Biochemist: The target is cell division protein BolA from Pseudomonadota.

Target sequence: MQTEQILARLSEHFADGTFDVQGEGNHVDVQVVSEAFAGLRPVRRQQLVYAAVNDLIRDGSLHAINIKALTPAEAE

Starting minibinder: DDEIELVREFMDFEVIGMPEEEAKEYTKRFLKEMSLELLREARKESEEAIRIVETSEKVQRELPEKSKEQILKDLRNLLNYSEERIKELQ

Predicted structure:
């Protein structure tokens, strides 16, 4: 039951964020929409989202995560 | 100012301050699931950041001396593992 755990971490890390978490088993696709990404290069956006769920990856609960990180303007 | 901003983005990278073996493992896991496109961006950005830290007098003046060595170490790990992952996926 990784979706609820992932949403909890994302909500703690991106207080103003909007999230879409899809997936089966230990592989998920995540979209995060937040102003936190404004001005950031793609790899840095990946790092911010990865950091939010790193404990799930480290303990093996989450094996693979595909991240799409957008600002609200980009998501419109 | 763009040079400073690129380097500062890496200064917030979570591995700064980790023991060496822990930082390497974190970097490997972080890169493991990246697409080839993102890995190429990681390689490109880390190469440029290394060049800037090594050659820009402005950046060197603005970084604490201890931070320079640590930043270069972490950037080289990121570059090396990005290259490894790219070779594995090509």
């Amino acid at each position: 039951m990784q979706t609820e755990q992932i949403l909890a971490r994302l909500s703690e890390h991106f207080a103003d964020g909007t999230f879409d978490v899809q997936g089966e088993g230990n592989h998920v696709d995540v979209q995060v929409v937040s102003e936190a990404f404004a001005g950031l290069r793609p790899v840095r956006r990946q790092q911010l989202v990865y950091a939010a769920v790193n404990d799930l990856i480290r303990d093996g609960s989450l094996h693979a995560i595909n991240i799409k990180a957008l600002t609200p303007a980009e998501a419109e | 100012d763009d040079e400073i901003e690129l380097v500062r983005e890496f200064m917030d990278f979570e591995v700064i301050g980790m023991p060496e073996e822990e930082a390497k493992e974190y970097t490997k896991r972080f890169l493991k699931e990246m697409s080839l496109e993102l890995l190429r961006e990681a390689r490109k950005e880390s190469e440029e950041a290394i060049r800037i830290v090594e050659t820009s007098e402005k950046v060197q003046r603005e970084l604490p001396e201890k931070s320079k060595e640590q930043i270069l170490k972490d950037l080289r790990n990121l570059l090396n593992y990005s290259e490894e992952r790219i070779k594995e996926l090509q």

Structural biologist: All structures and outcomes here come from comparing computed predictions, not from measurements.

Biochemist: Should mutating binder glutamate 41, which grazes target Val43, to tryptophan weaken binding?

Structural biologist: Yes, it is predicted to bind worse than the start. No reliable bound arrangement emerges, so contacts cannot explain why.

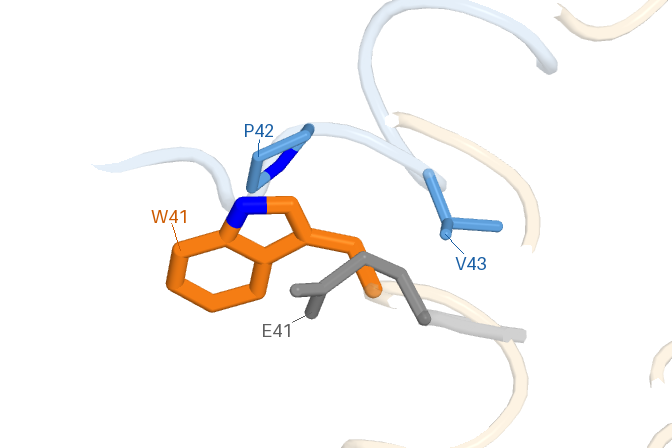
Glutamate 41 to tryptophan near target Pro42 and Val43, with the old side chain gray, the new one orange and target residues blue. Each close-up shows one of several predicted models, with close polar atoms joined by dashes; some don't hold up in repeat predictions, and the text doesn't count them.

Biochemist: Binder Phe30 rests against target Val43, Gln46, Gln47 and Tyr50, and binder Met34 brushes the first two. What is expected from phenylalanine 30 to methionine plus methionine 34 to serine?

Structural biologist: The prediction is impaired binding, with no dependable placement. Losing nonpolar bulk may matter, but either mutation could be responsible.

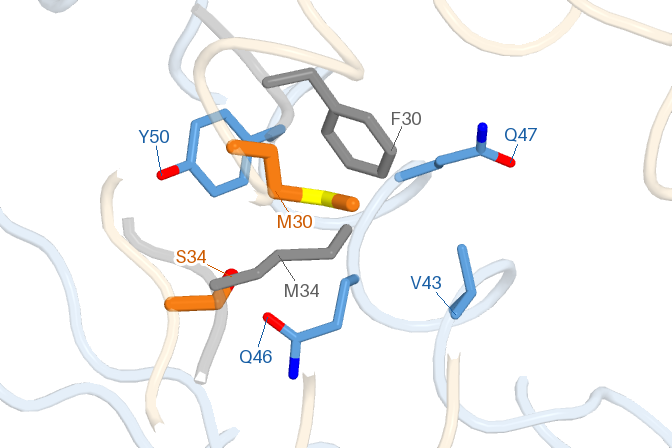
Phenylalanine 30 to methionine and methionine 34 to serine, with target Val43, Gln46, Gln47 and Tyr50.

Biochemist: Binder Phe10, in helix 1, has no consistent target contact. Does binding rise with phenylalanine 10 to glutamine?

Structural biologist: No, predicted binding falls, and the pose is uncertain. Perhaps a hydrophobic residue here supports the binder's own fold.

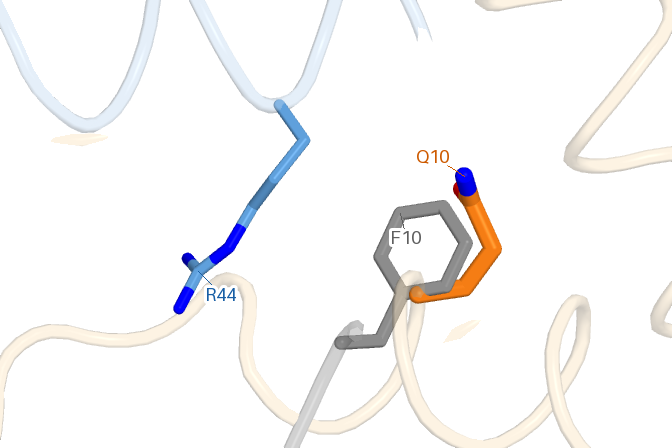
Phenylalanine 10 to glutamine, with target Arg44.

Biochemist: Should phenylalanine 10 to methionine with arginine 29 to glutamine bind worse? Binder Arg29 lies against target Arg58.

Structural biologist: No, the prediction is about the same, so the start remains the running best. Binder Met10 skims target Val43 and Gln47, and binder Gln29 skims target Tyr50. Methionine may preserve the oily character that glutamine lacks at position 10.

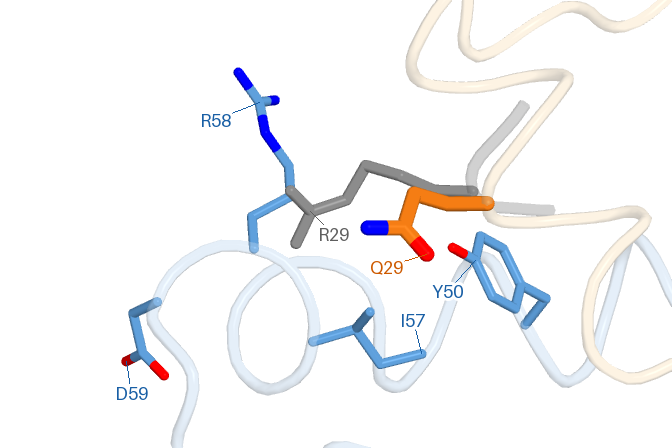
Arginine 29 to glutamine, with target Tyr50, Ile57 and Arg58.

Biochemist: Binder Tyr26, in helix 2, leans on target Tyr50 and Asn54. What is the outlook for tyrosine 26 to threonine?

Structural biologist: Binding is expected to suffer, and no convincing complex forms. Threonine is probably too short to replace the ring's broad contact.

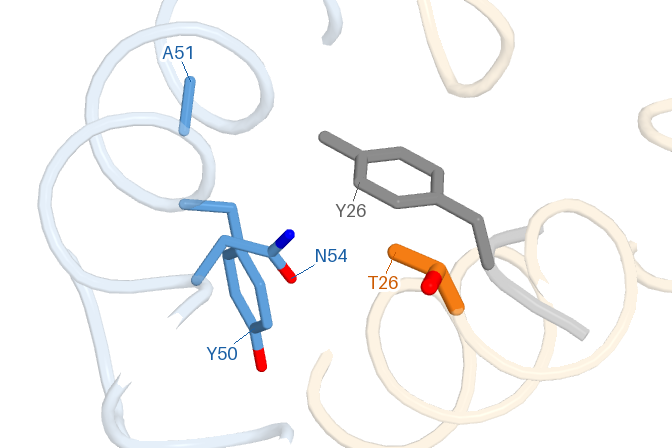
Tyrosine 26 to threonine, with target Tyr50, Ala51 and Asn54.

Biochemist: Binder Glu33 contacts target Ala64, while binder Glu41 grazes target Val43. Does binding rise with glutamate 33 to threonine plus glutamate 41 to alanine?

Structural biologist: Yes, predicted binding rises, and both enter the running best. Binder Thr33 hydrogen-bonds to target Gln46 through backbone and side chain, and nestles against target Tyr50 and Ile65. The alanine still only grazes target Val43. Threonine's hydroxyl and methyl plausibly suit this partly polar site, though neither mutation is isolated.

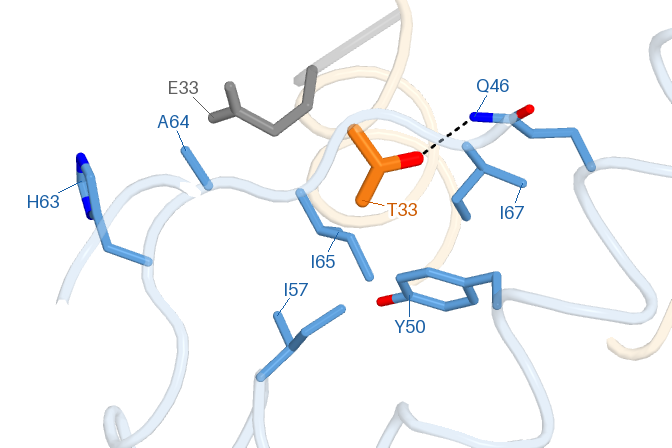
Glutamate 33 to threonine, with target Gln46, Tyr50, Ala64 and Ile65.

Biochemist: Binder Phe13 sits in a loop against target Gln47. Should phenylalanine 13 to proline bind worse than the running best?

Structural biologist: No, it is predicted to bind better and is carried forward. The proline meets target Arg44, and binder Asp12 now meets target Gln47. Binder Phe10 gains packing against target Val43 and a backbone hydrogen bond to target Gln47. Proline may stiffen the loop and so position its neighbours.

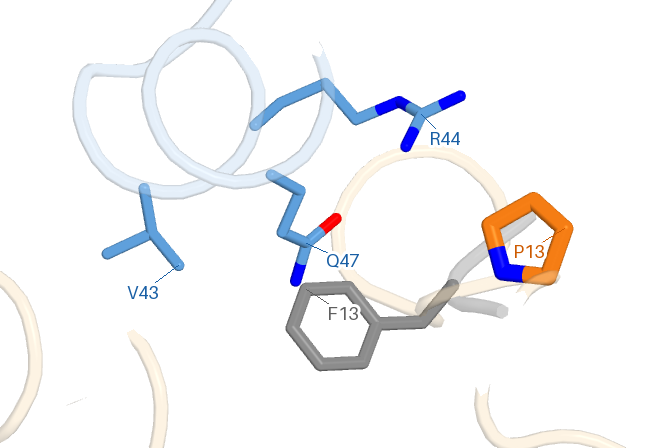
Phenylalanine 13 to proline, with target Val43, Arg44 and Gln47.

Biochemist: What is expected from phenylalanine 30 to methionine with glutamate 45 to arginine? The ring spans the target helix from Val43 to Tyr50, and the glutamate brushes target Arg41 and Val43.

Structural biologist: Binding is predicted to weaken. Methionine keeps only target Gln47 and Tyr50, while the arginine presses against target Arg41. Reduced packing and repulsion between positive charges could both contribute.

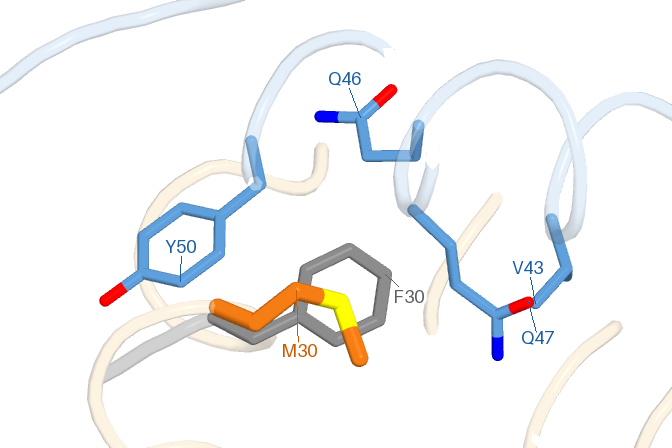
Phenylalanine 30 to methionine, with target Val43, Gln46, Gln47 and Tyr50.

Biochemist: Does binding rise with aspartate 12 to glutamate and glutamate 45 to aspartate? The former residue rests on target Gln47, the latter near target Arg41.

Structural biologist: No, modelled binding falls. Binder Asp45 forms a salt bridge with target Arg41, but binder Glu12 hardly reaches target Gln47, which loses its hydrogen bond to binder Phe10. Disturbing the loop may outweigh the charge pairing.

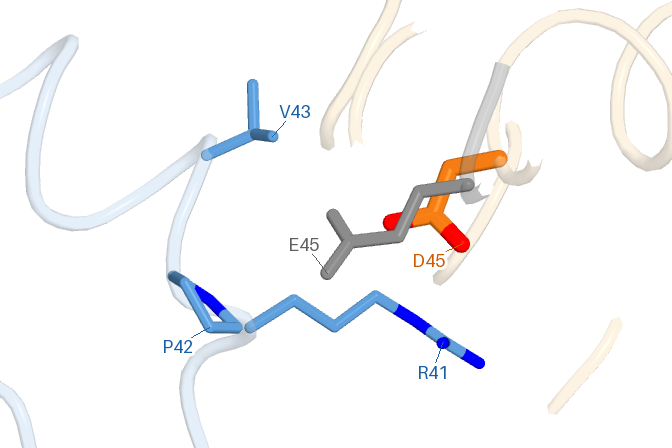
Glutamate 45 to aspartate, with target Arg41, Pro42 and Val43.

Biochemist: Should tyrosine 26 to valine with arginine 29 to tryptophan bind worse? The tyrosine contacts target Tyr50 and Asn54, and the arginine now skims target Tyr50 and Ile57.

Structural biologist: Yes, far worse in the prediction, with no trustworthy pose. That fits a need for the ring at position 26, although the bulky tryptophan may also hurt.

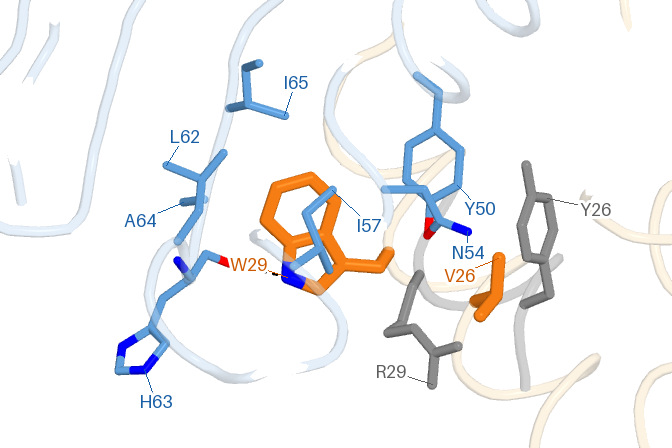
Tyrosine 26 to valine and arginine 29 to tryptophan, with target Tyr50, Asn54 and Ile57.

Biochemist: What is the forecast for phenylalanine 30 to valine plus glutamate 45 to alanine, replacing the ring on the target helix and the acid near target Arg41?

Structural biologist: Binding is expected to be greatly impaired. Valine retains only target Tyr50, and alanine makes no lasting contact. Valine probably covers too little of the helix, though the two effects cannot be separated.

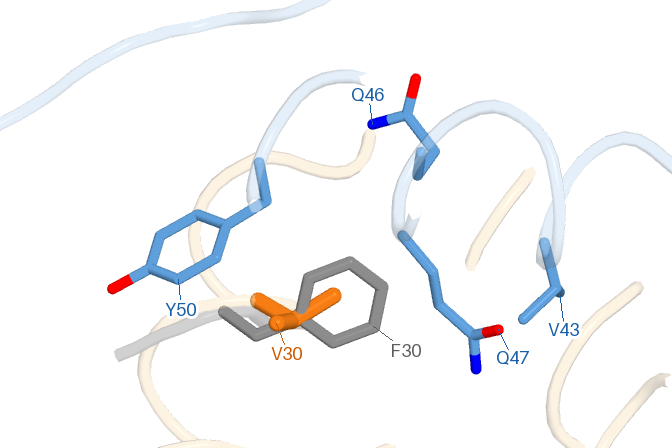
Phenylalanine 30 to valine, with target Val43, Gln46, Gln47 and Tyr50.

Biochemist: Binder loop residue Met34 now lies against target Val43 and Gln46. Does methionine 34 to glutamine raise binding?

Structural biologist: No, predicted binding stays flat, so methionine is retained. Glutamine contacts target Ala64 and hydrogen-bonds to Asn66 on a target strand, while binder Thr33 loses its backbone bond to target Gln46 and its packing against target Tyr50. Gains and losses seem to cancel.

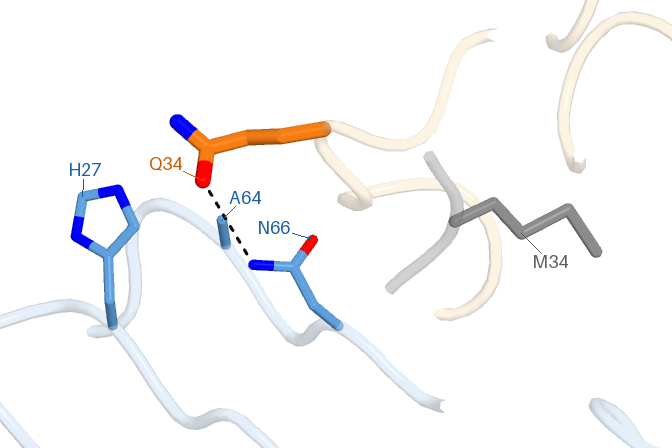
Methionine 34 to glutamine, the old binder overlaid on the new pose, with target His27, Ala64 and Asn66.

Biochemist: Should alanine 42 to glycine with leucine 78 to valine bind worse? The alanine just reaches target Val43, and the leucine has no regular target partner.

Structural biologist: Yes, it is predicted to be worse. Neither site gains contacts, and binder Phe10 loses its hold on target Val43 and Gln47. Both replacements favor helices less, so the scaffold may loosen.

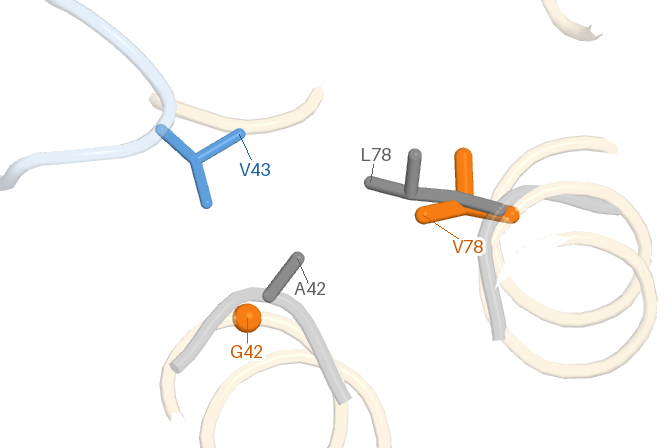
Alanine 42 to glycine and leucine 78 to valine, with target Val43.

Biochemist: Binder Leu6 lies along target Arg41. What is expected from leucine 6 to isoleucine?

Structural biologist: Predicted binding is comparable, so leucine stays. Isoleucine meets that arginine only lightly, suggesting that close packing here matters little.

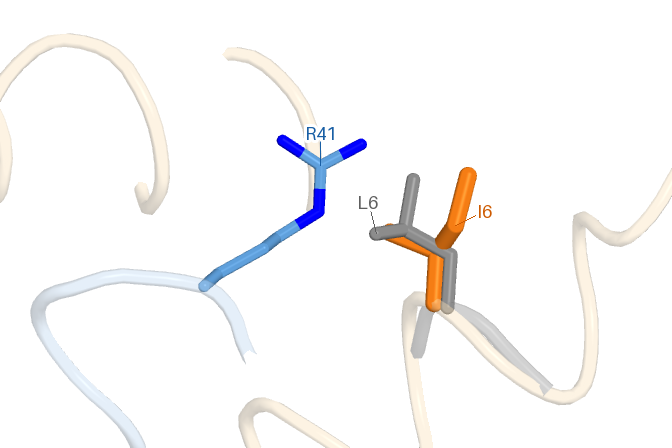
Leucine 6 to isoleucine, with target Arg41.

Biochemist: Does binding rise with leucine 6 to tyrosine and phenylalanine 30 to isoleucine, at the contacts with target Arg41 and the target helix respectively?

Structural biologist: No, computed binding stays level, and neither is kept. Tyrosine maintains the arginine contact, and isoleucine holds target Gln46, Gln47 and Tyr50. Position 30 apparently can do without a ring, at least in this pairing.

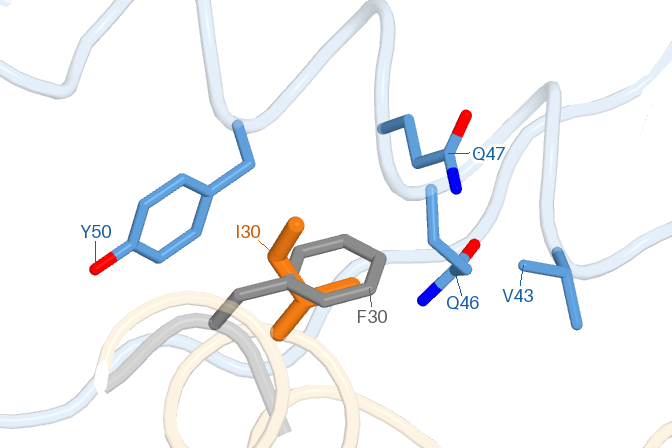
Phenylalanine 30 to isoleucine, with target Val43, Gln46, Gln47 and Tyr50.

Biochemist: What is the outlook for glutamate 14 to valine plus tyrosine 26 to serine? The glutamate touches target Ala51, and the tyrosine touches target Tyr50 and Asn54.

Structural biologist: Much weaker predicted binding. Valine finds no stable partner, and serine scarcely reaches target Tyr50. Shrinking position 26 again looks costly, though position 14 may share the blame.

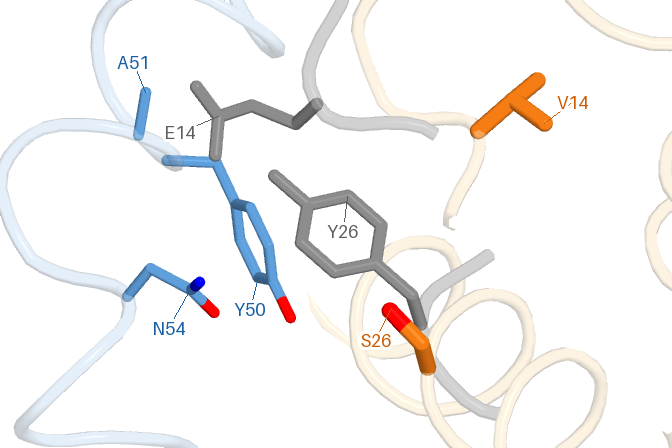
Glutamate 14 to valine and tyrosine 26 to serine, with target Tyr50, Ala51 and Asn54.

Biochemist: Should glutamate 9 to leucine with arginine 29 to isoleucine bind worse? The glutamate contacts target Leu40, Arg41 and Arg44, hydrogen-bonding to the Arg41 backbone. Binder Arg29 skims target Tyr50 and Ile57.

Structural biologist: Yes, worse binding is expected. Isoleucine sits more firmly on those partners, but leucine keeps only target Arg44 while adding a backbone bond to target Gln47. Losing the acid beside a positive patch is a plausible cause.

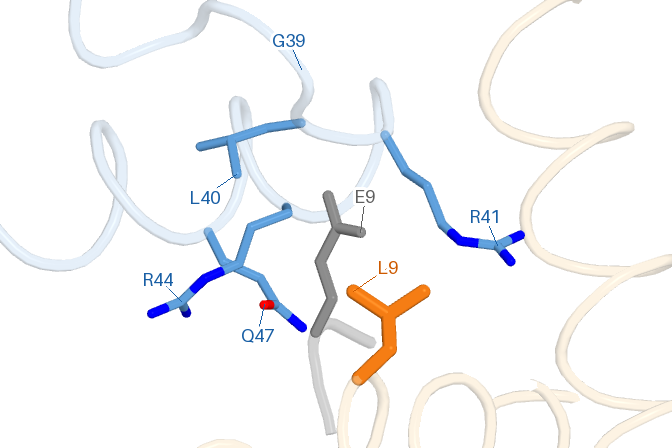
Glutamate 9 to leucine, with target Leu40, Arg41, Arg44 and Gln47.

Biochemist: What is expected from phenylalanine 10 to leucine with alanine 41 to glutamate? The phenylalanine touches target Val43 and bonds through its backbone to target Gln47. The alanine has no persistent contact.

Structural biologist: Greatly improved predicted binding, making this the running best. Leucine keeps the backbone bond, the restored glutamate rests on target Pro42, and binder Arg29 gains a hydrogen bond to target Tyr50. A smaller hydrophobe and a longer reach at position 41 may seat the binder better, but neither earns sole credit.

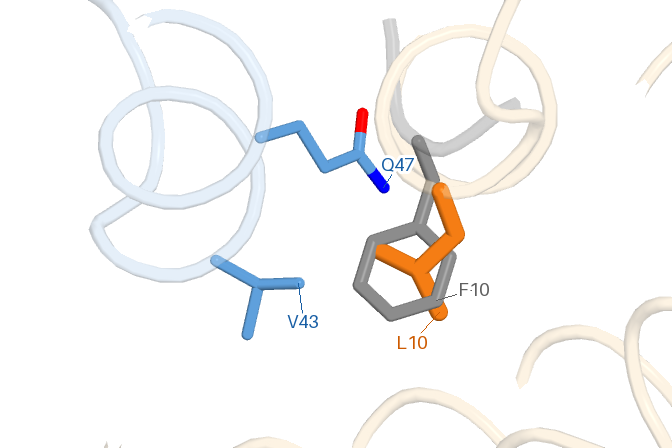
Phenylalanine 10 to leucine, with target Val43 and Gln47.

Biochemist: Should phenylalanine 30 to aspartate with lysine 32 to glutamate bind worse? The ring covers target Gln46, Gln47 and Tyr50, and the lysine brushes target Ile65 and Asn66.

Structural biologist: Yes, it is predicted to be far worse. Aspartate keeps only target Tyr50, glutamate has no firm contact, and the hydrogen bonds from binder Leu10 and Arg29 disappear. A short, charged group probably suits this packing site poorly, though both mutations may contribute.

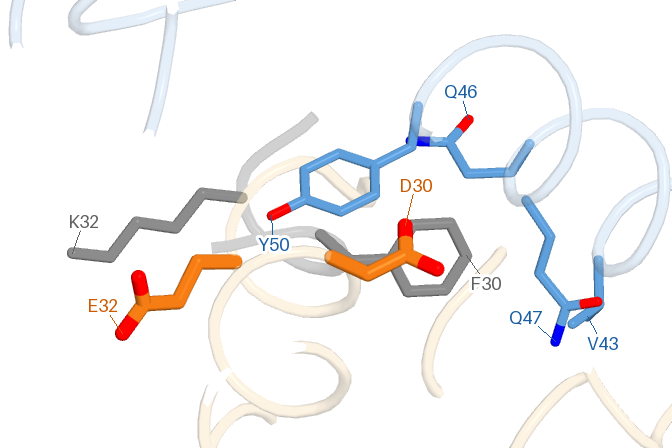
Phenylalanine 30 to aspartate and lysine 32 to glutamate, with target Val43, Gln46, Gln47 and Tyr50.

Biochemist: Which design comes out best overall?

Structural biologist: The one carrying phenylalanine 10 to leucine, phenylalanine 13 to proline and glutamate 33 to threonine. It has a confidently modelled interface and far better predicted binding than the start.

Its sequence is: DDEIELVRELMDPEVIGMPEEEAKEYTKRFLKTMSLELLREARKESEEAIRIVETSEKVQRELPEKSKEQILKDLRNLLNYSEERIKELQ

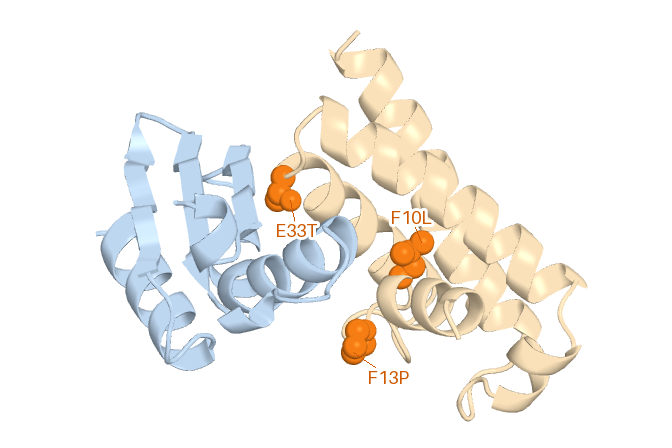
The final complex, with the target pale blue, the binder pale orange and side chains that differ from the start as orange spheres.

Biochemist: What does this target want from a binder?

Structural biologist: The predictions favor broad packing along the target helix bearing Gln46, Gln47, Tyr50 and Asn54. On the binder, that means tyrosine at 26 and a well-fitting hydrophobe at 30: phenylalanine, or perhaps isoleucine. They also favor a small hydrogen-bonding threonine at 33, which reaches both target Gln46 and the target strand at Ile65 and Ile67.

Proline is preferred at binder position 13, and a nonpolar residue at 10, where leucine does best in company with glutamate at 41. In the best design, binder Glu9 and Glu45 form salt bridges with target Arg41.

Much of the evidence comes from paired mutations, but the predictions argue against small residues at binder position 26, methionine, valine or aspartate at 30, glutamine at 10, tryptophan at 41, and replacing the acids facing target Arg41 with nonpolar or positive side chains.